Researcher: The target is an archaeal protein containing an AsnC/Lrp transcription regulator ligand binding domain.

Target sequence: MASAIVLINTDAGGEDEVFERLKSMSEVTEVHVVYGVYDIVVKVEADSMDKLKDFVTNTIRKLPKVRSTLTMIIVEGKSLVKK

Starting antibody Fv: VH: QVQLVQSGAEVKKPGASVKVSCKASGYTFTKSIINWVRQAPGQGLEWMGDIRIRLDLTQYDKKFQGRVTMTRDTSISTAYMELSRLRSDDTAVYYCARSEGTKEYGRSMDVWGQGTTVTVSS VL: DIQMTQSPSFLSASVGDRVTITCRASQGIDKYLAWYQQKPEKAPKRLIYAASSLQSGVPSRFSGSGSGTEFTLTISSLQPEDFATYYCQQFYTYPFTFGQGTKLEIK

Backbone model:
Amino acid sequence: MASAIVLINTDAGGEDEVFERLKSMSEVTEVHVVYGVYDIVVKVEADSMDKLKDFVTNTIRKLPKVRSTLTMIIVEGKSLVKK
Amino acid sequence: QVQLVQSGAEVKKPGASVKVSCKASGYTFTKSIINWVRQAPGQGLEWMGDIRIRLDLTQYDKKFQGRVTMTRDTSISTAYMELSRLRSDDTAVYYCARSEGTKEYGRSMDVWGQGTTVTVSS
Amino acid sequence: DIQMTQSPSFLSASVGDRVTITCRASQGIDKYLAWYQQKPEKAPKRLIYAASSLQSGVPSRFSGSGSGTEFTLTISSLQPEDFATYYCQQFYTYPFTFGQGTKLEIK
């Protein structure tokens, strides 16, 4: 299991379209429309690092209205999520 | 083997609620998404919503928003769908079906429960 | 919502025939399409995912093709056990809508 946080900038007015598409993807486990330098924050999980990188490069970056992305690979075993 | 086993048939009156269970076995329940799909007599399939089990994260079709609740109990590998304020047109077979959470193209449903018939009549 | 339209709604064919069922999406869905088979009083069974990938354990006479808005399910040599209703489903965006179904009868 490999995971990443991806920060996404969209074309003006494109954030809702990108958000709805990301919501439907099996690799996406968390997604937010945000205020700030970026428009969307998404958490992605895949079965391997190769599949994770492929998803970001060939799926997320190629979505309509995605202008740019910044990818941060999560260090395995160094996460805390509280409910 | 991978299996989803649902609770038995229900007969309800209009205005009541029904809660259908779906017990999973043969795989890691928390790695899946459980979908709920219904089929009225002689009709096609209708997607109602899903729940990503690990995250307790739900999405419902707008048609059912406000009447449907999808939950799970990971200690017994069981998902639930509750539909409230039942009407006669809620009479259908209700299916649970698995999607694999992180698999490429994993949102389609590879394993189905046997179905639960819910009959709503006065 | 994305509308999925199957054709034909009803099909009659003989054992050994090549059968084609089509599914059209109201907007582009890339390859996010699955095909299911449902026999009377049984749960659906996935045949094809990702438009063209054959589910393990499904006979090789079944195949799927297409991307974007037009998709086909083909049975290369129809067998008696293929009598069923066939559904397509898109999983590109919520809600994950099904086609209306194609009932296949064998004569």

Modeller: Every complex here is a computed model, and every binding outcome is a prediction drawn from it, not a measurement.

Researcher: Numbering each chain sequentially, the first candidate is heavy G106Q. What happens?

Modeller: Heavy Gly106, in CDR-H3, only grazes target Ser26. The candidate is a far poorer predicted binder, so the starting design remains the incumbent. No reliable pose emerges; possibly the loop needs glycine's small size or flexibility.

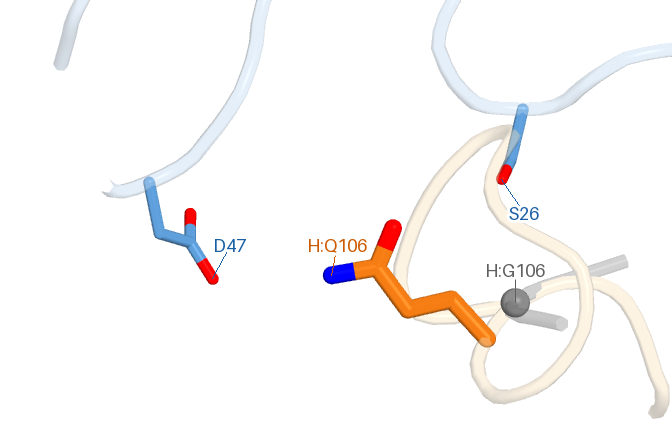
Heavy G106Q overlaid on the incumbent's pose near target Ser26 and Asp47, with the old side chain gray, the new one orange and target residues blue. The close-ups each come from a single predicted structure, whose polar contacts are dashed; only those that persist from model to model count as bonds in the text.

Researcher: What about heavy G101S, in the same loop?

Modeller: Heavy Gly101 lightly brushes target Ser26 and Glu27. Predicted binding is essentially unchanged, and the incumbent stays. Serine makes the same faint contacts, so it seems tolerated without adding anything in this setting.

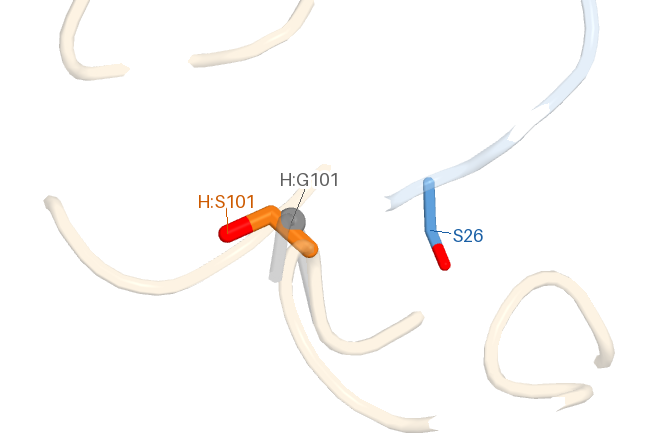
Heavy G101S beside target Ser26.

Researcher: And light Y94S?

Modeller: Light Tyr94, in CDR-L3, rests against target Lys23 and Ser24 on a helix, and its backbone hydrogen-bonds to Ser24. Serine makes a much poorer predicted binder and is not kept. The candidate cannot be placed with confidence, perhaps because serine is too small to cover the helix as the ring does.

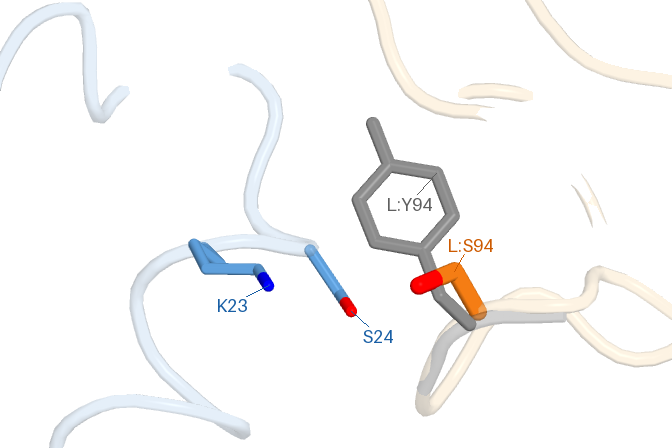
Light Y94S superimposed on the incumbent's pose, with target Lys23 and Ser24.

Researcher: How does light Y92N fare?

Modeller: Light Tyr92, also in CDR-L3, lies against target Arg21 and hydrogen-bonds to it through the backbone. This is a far poorer predicted binder, and the incumbent holds. The new pose is uncertain, but an aromatic ring generally suits arginine's flat, charged end better than a small amide does.

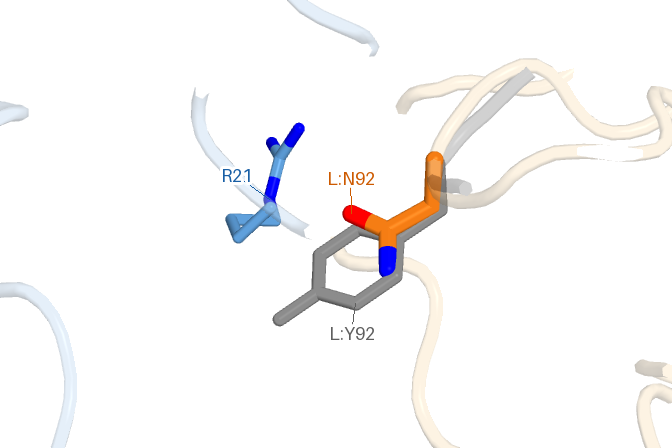
Light Y92N laid onto the incumbent's pose beside target Arg21.

Researcher: What does light Y94G do?

Modeller: It removes the side chain that covers target Lys23 and Ser24. The result is a poorer predicted binder, so tyrosine stays. Again there is no dependable pose. Both small replacements suggest that the ring's packing matters, though the contacts do not explain why glycine costs less than serine.

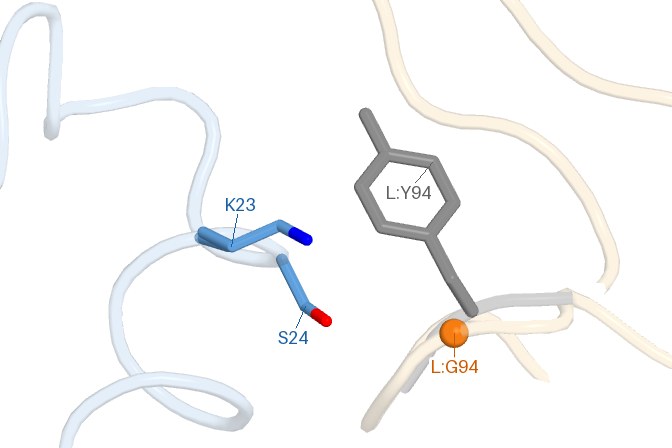
Light Y94G with target Lys23 and Ser24.

Researcher: And heavy R54Y, in CDR-H2?

Modeller: Heavy Arg54 forms a salt bridge with Glu45 on a target strand. With tyrosine, the candidate is a much poorer predicted binder and is set aside. Its placement is unresolved, but a neutral ring cannot replace the charge pairing, which is the likely cost.

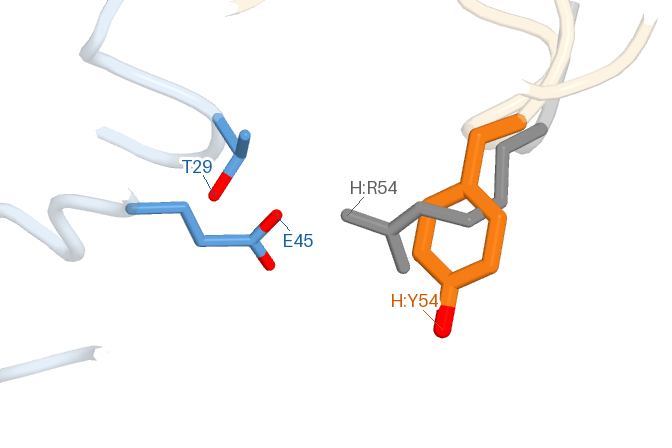
Heavy R54Y overlaid on the incumbent's pose, with target Thr29 and Glu45.

Researcher: What comes of heavy T102L?

Modeller: Heavy Thr102, in CDR-H3, sits against target Met1 and Glu45 and hydrogen-bonds to Asp47. Leucine gives a better predicted binder, which becomes the incumbent. It keeps both packing contacts and gives up the Asp47 bond, while a backbone hydrogen bond to target Ser26 shifts from heavy Lys103 to heavy Gly101. The larger nonpolar side chain may fit better against methionine, or help the loop settle.

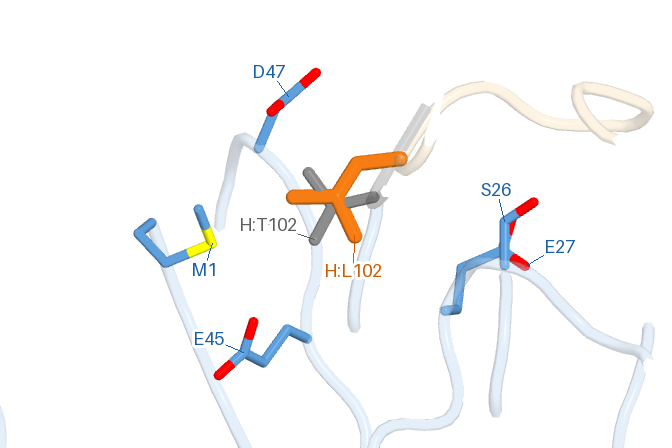
Heavy T102L among target Met1, Ser26, Glu27, Glu45 and Asp47.

Researcher: With that leucine in place, what does heavy I33Y do?

Modeller: Heavy Ile33, in CDR-H1, hardly reaches target Ser26. This candidate is a better predicted binder, and the mutation carries forward. Tyrosine presses against Ser26, and heavy Arg52 gains a salt bridge to target Glu45. The ring plausibly fills space beside the target loop and helps position that arginine.

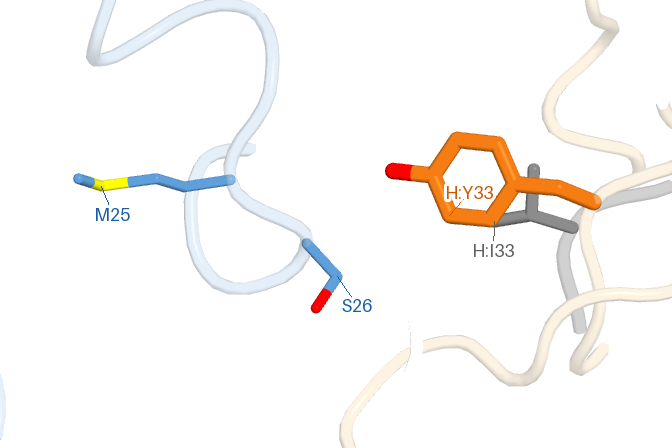
Heavy I33Y near target Met25 and Ser26.

Researcher: How about light T93R?

Modeller: Light Thr93, in CDR-L3, leans on target Arg21. The mutation yields a poorer predicted binder and is dropped. The new arginine contacts target Glu20 instead, with no salt bridge seen. Losing the Arg21 contact, or bringing another positive charge near it, may be responsible.

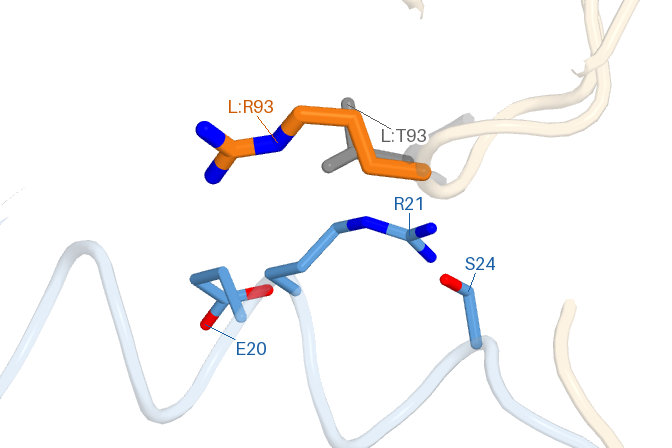
Light T93R with target Glu20, Arg21 and Ser24.

Researcher: What does heavy G101S do on the current incumbent?

Modeller: Here the backbone of heavy Gly101 hydrogen-bonds to target Ser26. The candidate is a better predicted binder and takes over as incumbent. Serine itself only skims Ser26; the backbone bond passes to heavy Leu102, and heavy Arg52 loses its bond to the backbone of target Val28. These exchanges do not clearly explain the gain. Since the same mutation is neutral in the starting design, its effect probably depends on the loop's surroundings after heavy T102L+I33Y.

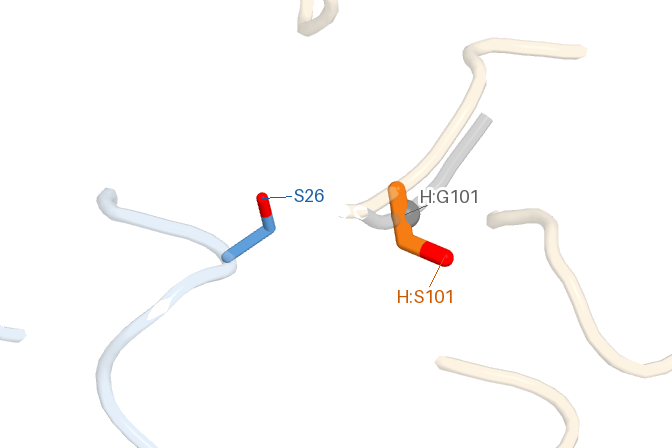
Heavy G101S next to target Ser26.

Researcher: And light Y92N in this background?

Modeller: Light Tyr92 still lies against target Arg21, and its backbone now bonds to both Arg21 and Ser24. Asparagine again produces a far poorer predicted binder, so tyrosine remains. Those contacts survive, with an added hydrogen bond to Arg21. However, light Thr93 leaves Arg21, and heavy Arg52 trades its salt bridge with target Glu45 for the Val28 backbone bond. Extra hydrogen bonds apparently cannot make up for the ring and the arrangement it supports.

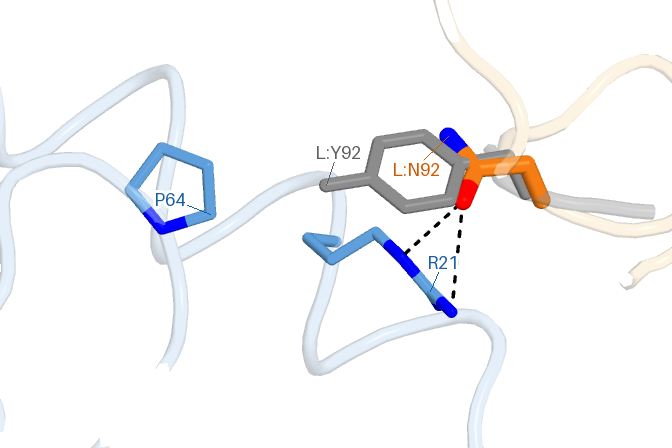
Light Y92N with target Arg21 and Pro64.

Researcher: What happens with heavy L102S?

Modeller: Heavy Leu102 now nestles against target Met1 and Glu27, with its backbone bonded to Ser26. A much poorer predicted binder results, and leucine is retained. Serine keeps the Met1 contact and a backbone bond to Ser26, and hydrogen-bonds to Glu45, but loses Glu27. Heavy Arg52 regains the target Val28 bond while losing its Ser26 packing and Glu45 salt bridge, and heavy Glu104 comes close to the like-charged target Asp54. Reduced nonpolar contact and less favorable charge pairing probably both contribute.

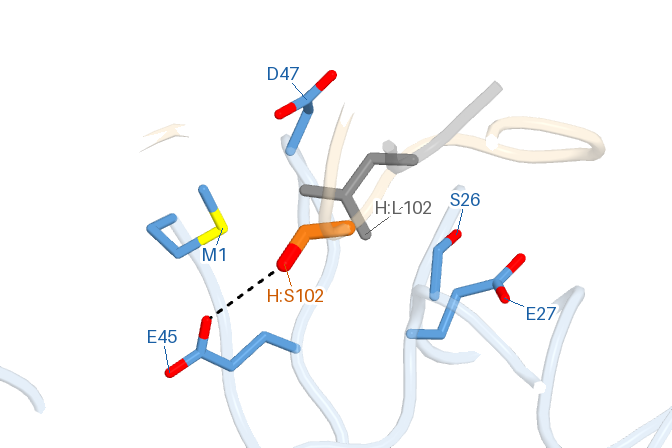
Heavy L102S among target Met1, Ser26, Glu27, Glu45 and Asp47.

Researcher: How does light Y92F compare?

Modeller: It removes only the hydroxyl from the tyrosine lying against target Arg21. The candidate is a poorer predicted binder, leaving the incumbent in place. Phenylalanine preserves the packing and both backbone bonds, so the contacts do not account for the decline. The penalty is smaller than with asparagine, suggesting that ring and hydroxyl each contribute.

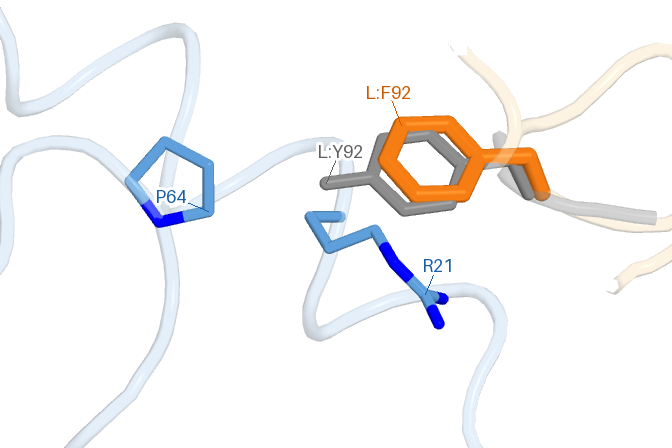
Light Y92F beside target Arg21 and Pro64.

Researcher: What about heavy Y33I?

Modeller: That restores the starting residue where tyrosine rests on target Ser26. It makes a far poorer predicted binder and is not adopted. Isoleucine has no stable contact with the target. Heavy Arg52 exchanges its Glu45 salt bridge for bonds to the backbone of target Met25 and Val28, and heavy Leu102 loses touch with target Glu27. This supports the idea that the ring organizes neighboring contacts.

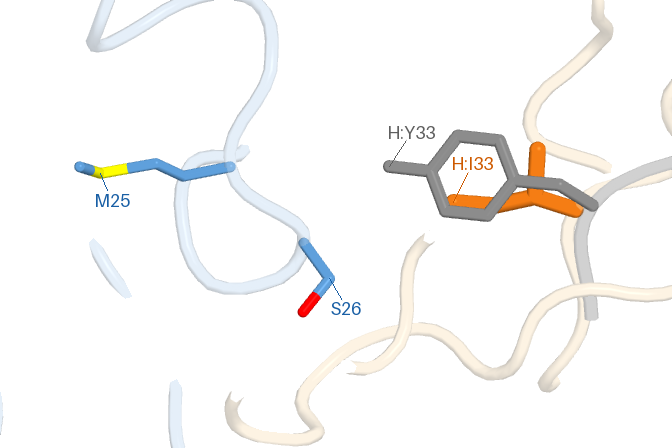
Heavy Y33I near target Met25 and Ser26.

Researcher: And heavy R107Q?

Modeller: Heavy Arg107, in CDR-H3, hydrogen-bonds to the backbone of target Ser24. Glutamine leaves a much poorer predicted binder, so arginine stays. There is no trustworthy pose to inspect, but a shorter, neutral side chain may be less able to reach and hold that backbone carbonyl.

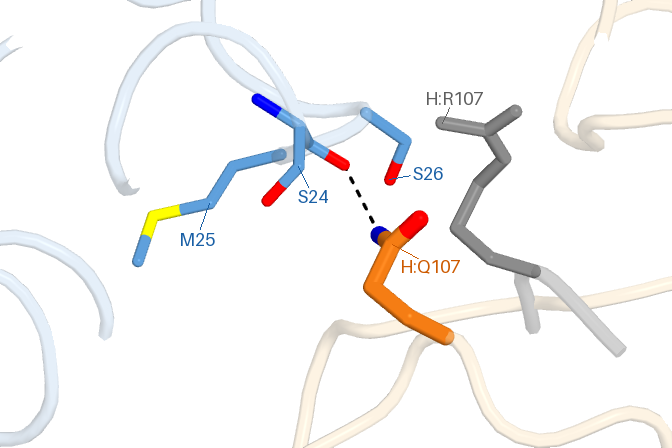
Heavy R107Q with target Ser24, Met25 and Ser26.

Researcher: Which design is best overall?

Modeller: The incumbent carrying heavy I33Y+G101S+T102L, with the light chain unchanged. It is a far better predicted binder than the start, although confidence in its modelled interface is only moderate.

Its sequence: VH: QVQLVQSGAEVKKPGASVKVSCKASGYTFTKSYINWVRQAPGQGLEWMGDIRIRLDLTQYDKKFQGRVTMTRDTSISTAYMELSRLRSDDTAVYYCARSESLKEYGRSMDVWGQGTTVTVSS VL: DIQMTQSPSFLSASVGDRVTITCRASQGIDKYLAWYQQKPEKAPKRLIYAASSLQSGVPSRFSGSGSGTEFTLTISSLQPEDFATYYCQQFYTYPFTFGQGTKLEIK

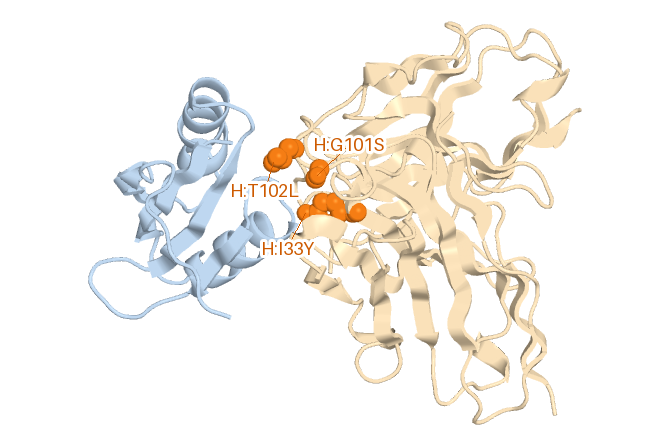
The whole final complex, with the target pale blue, the binder pale orange and the side chains of heavy I33Y+G101S+T102L as orange spheres.

Researcher: What does this target want from a binder?

Modeller: The predictions favor aromatic cover over the target helix: light Tyr92 on Arg21, where tyrosine outperforms even phenylalanine, and light Tyr94 across Lys23 and Ser24. Light Tyr32 and Phe96 also contact this helix, though no candidate tests them.

Around target Ser26, they favor a ring at heavy position 33 and nonpolar leucine at heavy 102, reaching target Met1 and Glu27. With both present, serine is preferred to glycine at heavy 101. Arginines supply the polar anchors: heavy Arg54 and Arg52 pair with target Glu45, and heavy Arg107 holds the backbone of target Ser24.

The predictions argue against shrinking those tyrosines, removing the charge at heavy 54 or 107, and placing glutamine at heavy 106 or arginine at light 93. They also discourage trading a large packing side chain for a small polar one at light 92 or heavy 102, even when the trade adds a hydrogen bond.